A phenylalanine in a surface loop gives this site its character: it is a greasy aromatic patch with an arginine and several lysines on the surface around it. It belongs to the addiction module toxin RelE from Alteromonadales, one of a family of bacterial toxins that shut down protein synthesis by cutting messenger RNA. The binder is a nanobody, a single antibody domain that grips its target mainly through three loops, CDR1, CDR2 and CDR3. All structures and outcomes here are computed, not measured: each mutation's effect is inferred from how a structure prediction model rates the interface.

Target sequence: MTEKLKNKHVGTHFTVEHCDKAIDSFEDALVSVSPHKKKKTVTNAIIQLIDRLANGKRMSKENFPQEGNLPQGKGKFNAFKKIPVRAYCWLSTKHPNTYFISHYTYKDKQKLDKRDIDKVHANWNSKEK

Starting nanobody: QVQLQESGGGLVQPGGSLRLSCAASGFTSDGYFIGWFRQAPGKEREFVAASLWGLNTENYADSVKGRFTISTDNAKNTVYLQMNSLNSGDTAVYYCAALGRRNGIYTDPEAYAYWGQGTQVTVSS

Predicted complex (target, then binder):
């Protein structure tokens, strides 16, 4: 009965796939979640949000806003907002029907900063070039 | 059945602006791309902009970035394309189109299943 993030989630509309080290960054963000039993609750909530995205379910601008720019004018990336652990993701223009999750951060940190943008850009270059 | 109808085309001078509308009906599931494409005489239909309805995502072709803005009005089931700083290279028939489930790459017109009739935009002095 162990719930774990899968590298790849296939739904009716999209495949949601983690970039290299994205799952590691999730484990790092979970360090800030207390008490320990809440880590499982947060993990299940993220799995549910990934499933909603993969199945093309509507999301509010408060929960799934566009954030910063992707490289080379290829649009913007989104965040899952309102979970204790925030995720950054983008919709691929090269890989059909694919959202990539770049990385996770803990929600009570500052919002988008340069380090997050740089990570998204590095992962975007790895997947889209 | 998904139905799309464009409006708002016309004749405009260089540097001018137009707003195109795409009235959409018949969607039965969450999450549709509404894409704007254009076709100039003698050319292939090309991607202009897309909005992923319900998932707060929009993207633009390099040639229109900064000049064109896509937006939606959920109450009217309408997608808009605001076109500013128009130049002669923007002259084309503009189409809105809908991409359904698992239909490929949203910048590829071949991936779209549903198309409007088109509206002419002419930029000329």
């Amino acid at each position: 009965m162990t719930e774990k993030l899968k590298n790849k989630h296939v739904g009716t509309h999209f495949t949601v796939e983690h970039c290299d080290k994205a799952i590691d960054s999730f484990e790092d963000a979970l360090v800030s979640v207390s008490p320990h039993k809440k880590k499982k609750t947060v993990t299940n909530a993220i799995i549910q949000l990934i499933d909603r995205l993969a199945n093309g379910k509507r999301m509010s601008k408060e929960n799934f806003p566009q954030e910063g720019n992707l490289p080379q004018g290829k649009g913007k990336f989104n965040a899952f907002k309102k979970i204790p652990v925030r995720a950054y993701c983008w919709l691929s223009t090269k890989h059909p029907n694919t959202y990539f999750i770049s990385h996770y951060t803990y929600k009570d940190k500052q919002k988008l900063d340069k380090r997050d943008i740089d990570k998204v850009h590095a992962n975007w270059n790895s997947k889209e070039k | 059945q998904v139905q799309l109808q464009e409006s708002g085309g016309g004749l405009v001078q260089p540097g001018g602006s137009l707003r195109l509308s795409c009235a959409a009906s018949g969607f039965t599931s969450d999450g549709y791309f509404i894409g704007w494409f254009r076709q100039a005489p003698g050319k292939e239909r090309e991607f202009v902009a897309a909005s992923l309805w319900g998932l707060n995502t929009e993207n633009y072709a390099d040639s229109v970035k900064g000049r064109f803005t896509i937006s939606t009005d959920n109450a009217k089931n309408t997608v808009y394309l605001q076109m500013n700083s128009l130049n002669s290279g923007d002259t084309a028939v503009y189409y809105c189109a809908a991409l359904g489930r698992r239909n490929g790459i949203y910048t590829d017109p071949e991936a779209y299943a549903y198309w409007g009739q088109g509206t002419q935009v002419t930029v000329s002095s």

Numbering simply counts along each chain, not by an antibody scheme. In the starting model, binder Phe33 and Leu52 rest on target Phe14, while binder Leu55 sits among Leu53, Gly56, Met59 and Phe64. Binder Asp30 forms a salt bridge with target Arg58, and CDR3 lies along the target's 91–97 stretch and near His13. Each variant below is compared with the running best, which at first is this starting design.

The first variant combines p.Gly54Ser in CDR2 with p.Asn103Leu and p.Ile105Ala in CDR3. Gly54 pairs backbone to backbone with target Met59, Asn103 grazes Asn97, and Ile105 lies against Pro96. The triple variant is thought to leave this binder far less able to bind the target, and the starting design stays the running best. The model no longer places the nanobody with confidence, so there are no new contacts to read. One likely factor is that alanine is too small to cover Pro96 as isoleucine does.

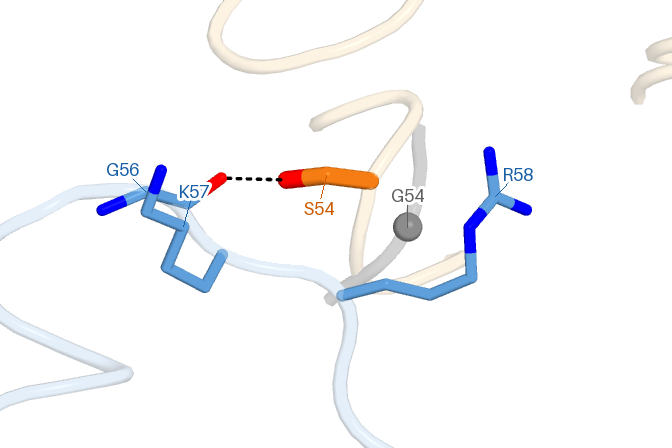
Close-up of p.Gly54Ser near target Gly56, Lys57 and Arg58, with the old side chain in gray, the new one in orange and target residues in blue. Throughout, dashed lines are the polar contacts of just the one model drawn; the discussion ignores those that don't recur across predictions.

Next come p.Asn59Glu in CDR2 and p.Arg101Gln with p.Arg102Thr in CDR3. Asn59 skims target Lys74, Gly75 and Lys76; Arg101 lies on His13, and Arg102 on Thr12 and His13. Think of this trio as a steep predicted downgrade to binding, so nothing is carried forward. Again the model cannot settle on a placement. The loss of two positive charges in CDR3 may contribute; a glutamate near lysines should not be unwelcome on charge alone.

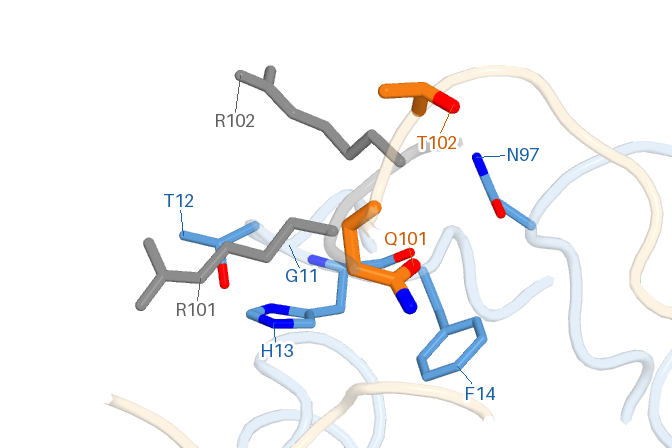
Close-up of p.Arg101Gln and p.Arg102Thr near target Gly11, Thr12, His13, Phe14 and Asn97.

The third variant pairs two CDR2 mutations, p.Leu52Thr and p.Glu58Thr. Leu52 touches target Phe14 and Tyr99, and Glu58 hydrogen-bonds to Gln66 through its backbone. According to the structural model, the pair sharply decreases binding to the target, and the running best is unchanged. The docked arrangement becomes uncertain. Threonine at 52 is more polar than leucine, probably a poor trade beside Phe14, though the two mutations are not separated.

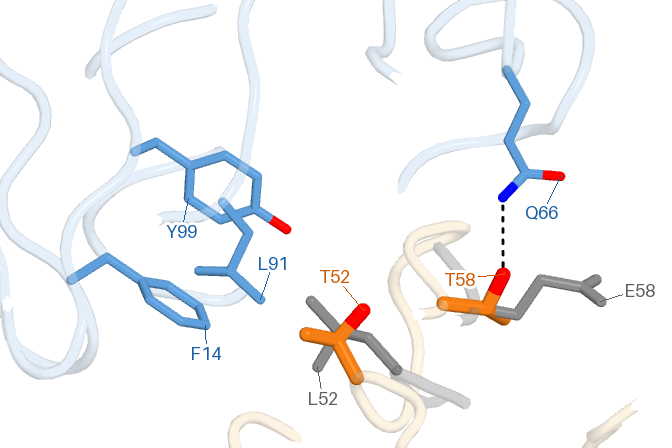
Close-up of p.Leu52Thr and p.Glu58Thr near target Phe14, Gln66, Leu91 and Tyr99.

Now p.Tyr32Arg in CDR1 joins p.Asn59Arg in CDR2. Tyr32 has no steady contact with the target, and Asn59 only skims Lys74, Gly75 and Lys76. Introduced into the binder, the two arginines give a predicted affinity that is improved, and both are carried forward. Arg59 now hydrogen-bonds to the backbone of target Lys74 and lies on Gly75, while Arg32 still touches nothing steadily. Arginine's greater length plausibly lets position 59 reach further, although some contacts elsewhere, such as Phe33 on Phe14, are lost.

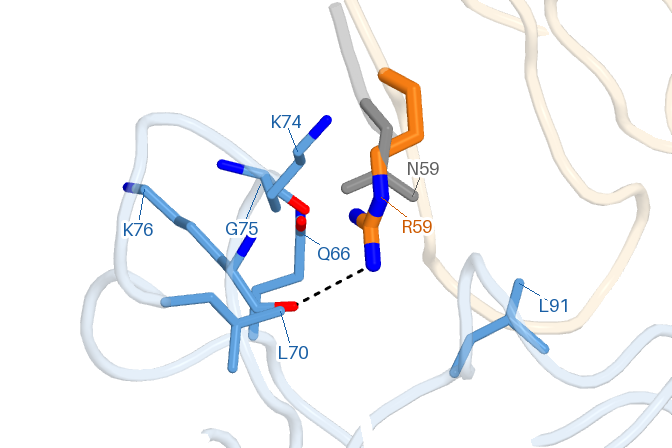
Close-up of p.Asn59Arg near target Gln66, Leu70, Lys74, Gly75, Lys76 and Leu91.

Three mutations follow: p.Asp30Glu in CDR1, and p.Trp53Asp and p.Leu55Ile in CDR2. Asp30 holds its salt bridge with target Arg58, Trp53 brushes the same arginine, and Leu55 touches Phe14, Leu53 and Met59. The combination is predicted to compromise affinity for the target severely, and it is dropped. No trustworthy placement remains to examine. Two of the three swaps preserve charge or greasiness, so simple chemistry doesn't explain the size of the fall.

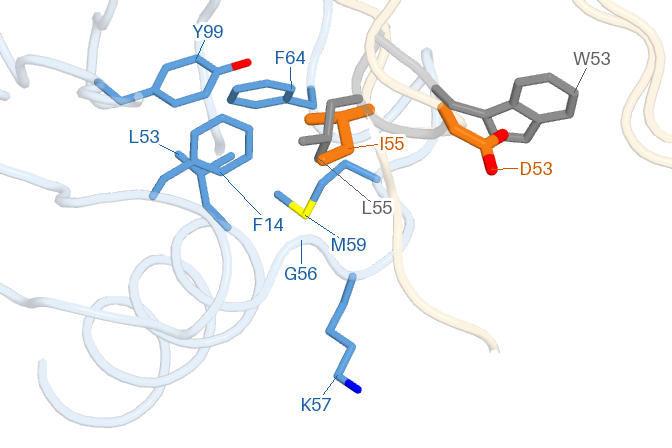
Close-up of p.Trp53Asp and p.Leu55Ile near target Phe14, Leu53, Gly56, Lys57, Met59, Phe64 and Tyr99.

The sixth variant carries p.Leu55Glu and p.Asn56Tyr, neighbors in CDR2. Leu55 sits against Phe14, Leu53 and Met59. Asn56 is a hub: its side chain hydrogen-bonds to the backbone of Met59, Ser60 and Phe64, and its own backbone bonds to Asn78. With this pair, the association of the binder with the target seems, in the model, to deteriorate badly, and the running best stands. The binding pose is lost. A charged glutamate probably fits poorly among those greasy target residues.

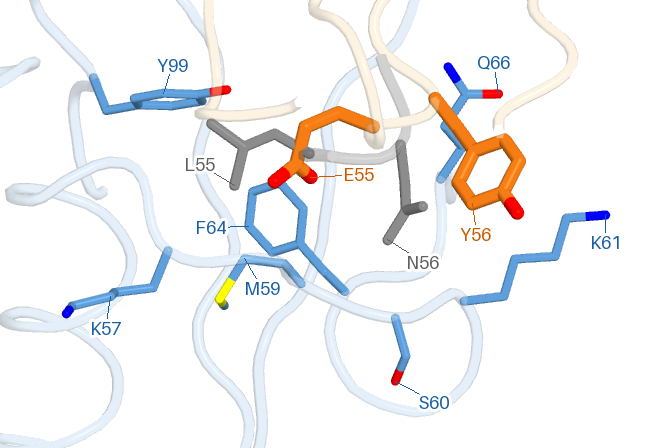
Close-up of p.Leu55Glu and p.Asn56Tyr near target Lys57, Met59, Ser60, Lys61, Phe64, Gln66 and Tyr99.

Then p.Leu52Val in CDR2 is combined with p.Asn103Thr and p.Tyr106Trp in CDR3. Leu52 touches target Phe14 and Tyr99, Asn103 grazes Pro96 and Asn97, and Tyr106 lies on Thr93. This variant is thought to leave the binder better able to bind the target, and all three mutations are carried forward. Val52 keeps Phe14 but not Tyr99, while Thr103 and Trp106 make only glancing contact. The salt bridge from Asp30 to Arg58 also disappears, so the contacts don't clearly explain the gain.

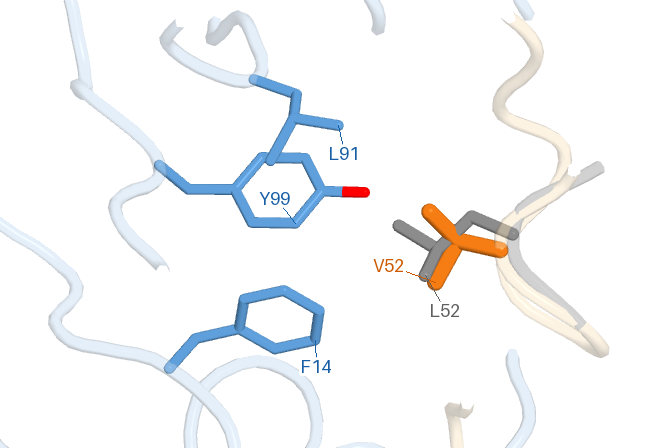
Close-up of p.Leu52Val near target Phe14, Leu91 and Tyr99.

Next, p.Phe33Glu in CDR1 meets p.Leu55Phe in CDR2. Phe33 rests on target Phe14 and Leu91; Leu55 touches Phe14, Leu53, Gly56, Met59 and Phe64. Think of the pair as a severe predicted downgrade to binding, and neither mutation is kept. The model offers no dependable pose. Placing a negative charge where an aromatic ring met two greasy residues is a likely problem, but the bulkier Phe55 could matter too.

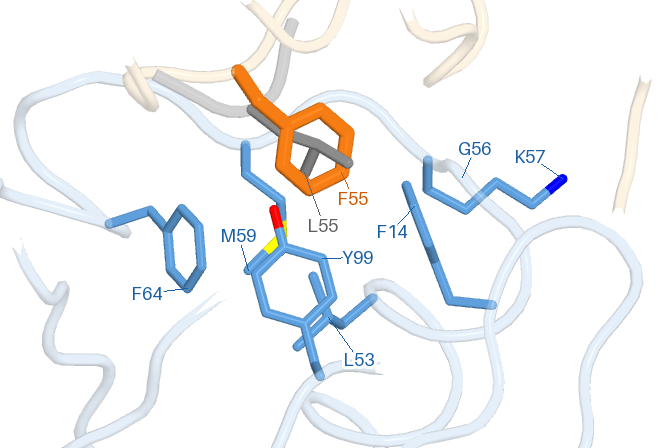
Close-up of p.Leu55Phe near target Phe14, Leu53, Gly56, Lys57, Met59, Phe64 and Tyr99.

The ninth variant, p.Arg59Asn with p.Thr103Asn, puts the starting residues back at both positions. Arg59 hydrogen-bonds to the backbone of target Lys74 and Leu91 and lies on Gly75; Thr103 grazes Asn97. According to the structural model, the double change decreases binding to the target, plainly rather than drastically, so Arg59 and Thr103 stay. Asn59 only skims Lys74, Gly75, Lys76 and Thr93, and Asn103 still grazes Asn97. The shorter asparagine probably cannot reach what arginine reaches.

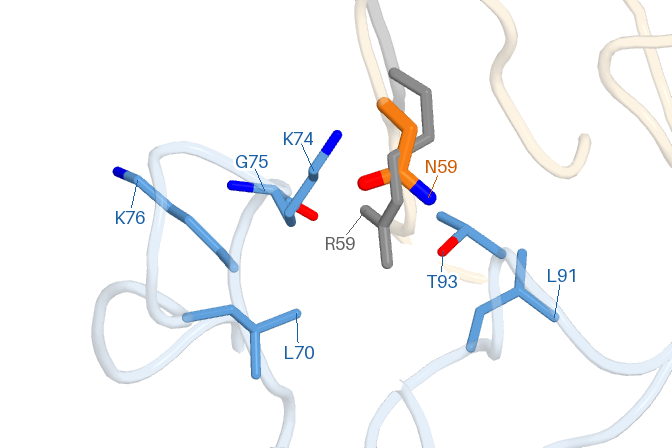
Close-up of p.Arg59Asn near target Leu70, Lys74, Gly75, Lys76, Leu91 and Thr93.

Two CDR2 mutations come next, p.Thr57Tyr and p.Arg59Asp. Thr57 touches target Leu91 and hydrogen-bonds to Tyr99, while Arg59 has the contacts just described. Introduced into the binder, they give a predicted affinity that is badly compromised, and the running best remains. No reliable contacts can be read from the model. Aspartate is much shorter than arginine, so lost reach is again a fair guess, though the large tyrosine at 57 may be equally to blame.

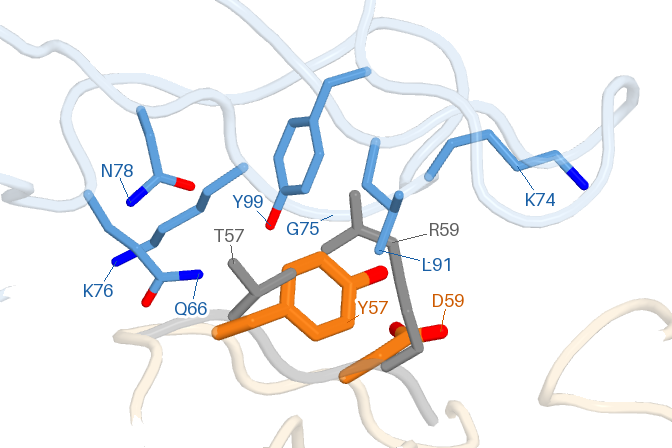
Close-up of p.Thr57Tyr and p.Arg59Asp near target Gln66, Lys74, Gly75, Lys76, Asn78, Leu91 and Tyr99.

In CDR3, p.Ile105Leu is combined with p.Trp106Tyr, which restores the starting residue at 106. Ile105 covers target Pro96, and Trp106 only brushes Ser92 and Thr93. The double mutation is predicted to boost affinity for the target, and both changes are carried forward. Leu105 still covers Pro96, Tyr106 lies on Leu91 and Thr93, and the salt bridge between Asp30 and Arg58 returns. Tyrosine's smaller aromatic side chain may suit this spot better than tryptophan's, but the pair isn't separated.

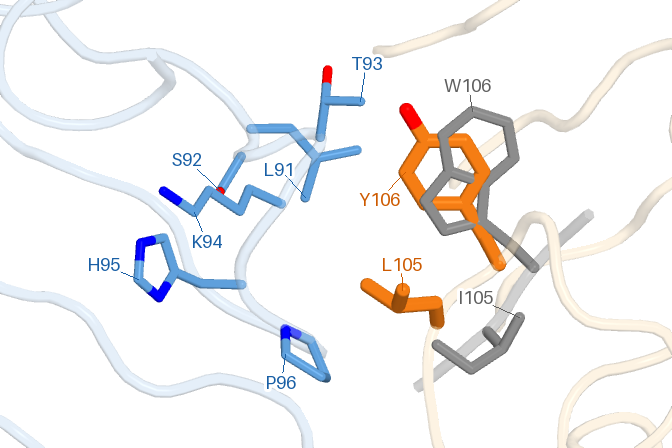
Close-up of p.Ile105Leu and p.Trp106Tyr near target Leu91, Ser92, Thr93, Lys94, His95 and Pro96.

The twelfth variant has p.Val52Asp and p.Leu55Ala in CDR2. Val52 rests on target Phe14, and Leu55 touches Phe14, Leu53, Gly56, Met59 and Phe64. With both in place, the association of this binder with the target seems, by prediction, to deteriorate sharply, and neither is kept. This time the contacts can be read: Asp52 hydrogen-bonds to Tyr99, but Ala55 keeps only Phe64. The likeliest reason is lost greasy contact, which one new hydrogen bond doesn't offset.

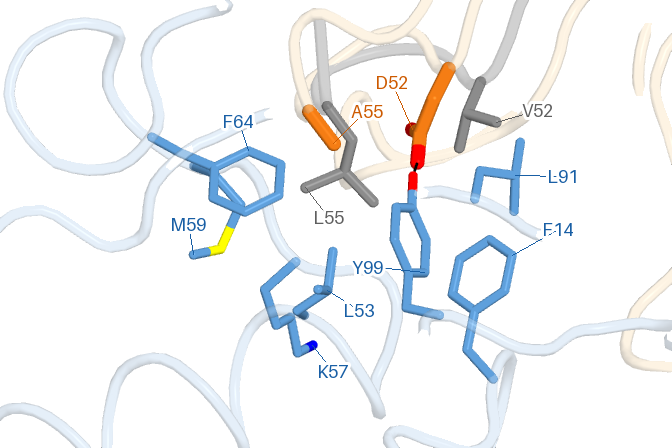
Close-up of p.Val52Asp and p.Leu55Ala near target Phe14, Leu53, Lys57, Met59, Phe64, Leu91 and Tyr99.

Another trio follows: p.Leu55Gly and p.Arg59Asn in CDR2 with p.Leu105Tyr in CDR3. Leu55 has the same five target neighbors, Arg59 bonds to the backbone of Lys74 and Leu91, and Leu105 covers Pro96. This variant is thought to leave the binder far less able to bind the target, so the running best holds. Its placement is too uncertain to interpret. Glycine has no side chain to fill the greasy site around position 55, a probable contributor among three.

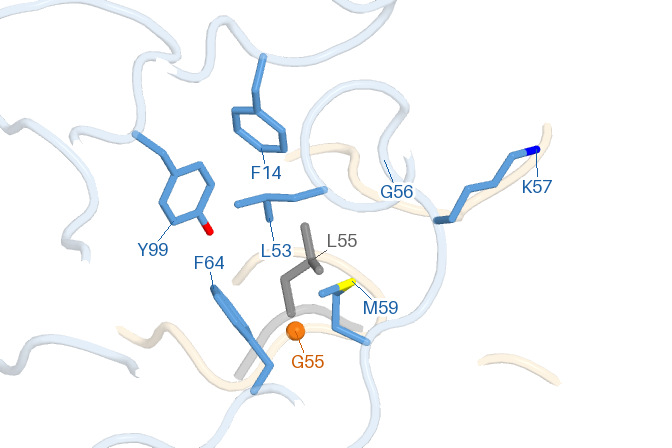
Close-up of p.Leu55Gly near target Phe14, Leu53, Gly56, Lys57, Met59, Phe64 and Tyr99.

The next pair is p.Ser29Phe in CDR1 and p.Arg102Lys in CDR3. Ser29 has no steady target contact. Arg102 hydrogen-bonds to Thr15 and to the backbone of Gly11 and Phe14, and also lies on Phe14 and Asn97. Think of the pair as a neutral edit for binding, as far as the model can tell; it isn't carried forward. Phe29 still touches nothing steadily, and Lys102 merely grazes Asn97. Lysine keeps the positive charge, which may help, but the contacts alone would have suggested a loss.

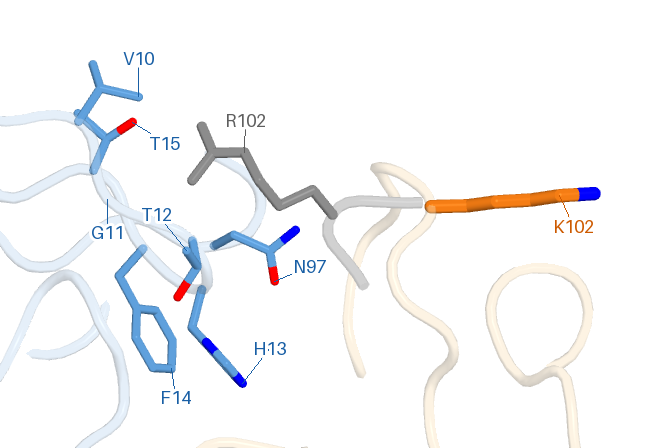
Close-up of p.Arg102Lys near target Val10, Gly11, Thr12, His13, Phe14, Thr15 and Asn97.

The last variant changes CDR3 three times: p.Arg101Ala, p.Thr103Ile and p.Tyr106Arg. Arg101 lies on target Thr12, Thr103 grazes Asn97, and Tyr106 rests on Leu91 and Thr93. According to the structural model, the trio greatly decreases binding to the target, and it is rejected. The model has no confidence in where the binder sits. Replacing an aromatic side chain with a charged one beside Leu91 is a plausible cause, but not an isolated one.

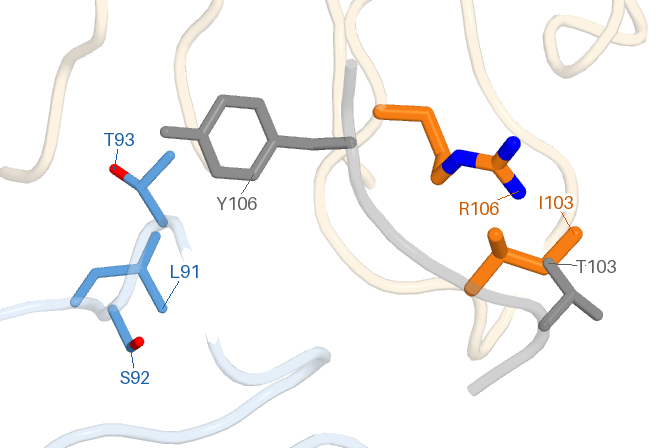
Close-up of p.Thr103Ile and p.Tyr106Arg near target Leu91, Ser92 and Thr93.

The overall best is therefore the design that emerged from the p.Ile105Leu and p.Trp106Tyr variant, and it is predicted to be far better than the start. It differs from the starting nanobody by p.Tyr32Arg, p.Leu52Val, p.Asn59Arg, p.Asn103Thr and p.Ile105Leu.

Final nanobody: QVQLQESGGGLVQPGGSLRLSCAASGFTSDGRFIGWFRQAPGKEREFVAASVWGLNTERYADSVKGRFTISTDNAKNTVYLQMNSLNSGDTAVYYCAALGRRTGLYTDPEAYAYWGQGTQVTVSS

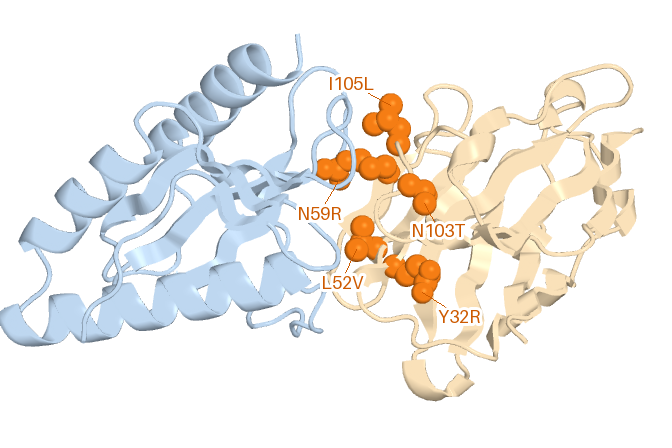
The whole final complex, with the target in pale blue, the nanobody in pale orange and the side chains that differ from the start as orange spheres.

What does this target want from a binder? The predictions favor a greasy center in CDR2. Leucine at 55 is the safest choice: isoleucine, glutamate, phenylalanine, alanine and glycine all appear in variants that fall far behind, though always with partners. Position 52 accepts leucine or valine against target Phe14, while threonine and aspartate appear only in losing company. An aromatic Phe33 completes this patch.

Around it, the predictions favor a long, positive arginine at 59, reaching the backbone of target Lys74 and Leu91; asparagine, aspartate and glutamate there all come with losses. Asp30 suits target Arg58. Gly54, Asn56 and Thr57 make hydrogen bonds worth preserving, although each was changed only once, and never alone.

In CDR3, a mid-sized greasy residue at 105, isoleucine or leucine, suits Pro96, and an aromatic at 106, preferably tyrosine, suits Leu91 and Thr93. Positive charge looks useful at 102, where lysine seems to serve as well as arginine, and perhaps at 101. The things to avoid are charge in the greasy center, side chains trimmed too short to reach, and several changes at once to residues that already hold the interface.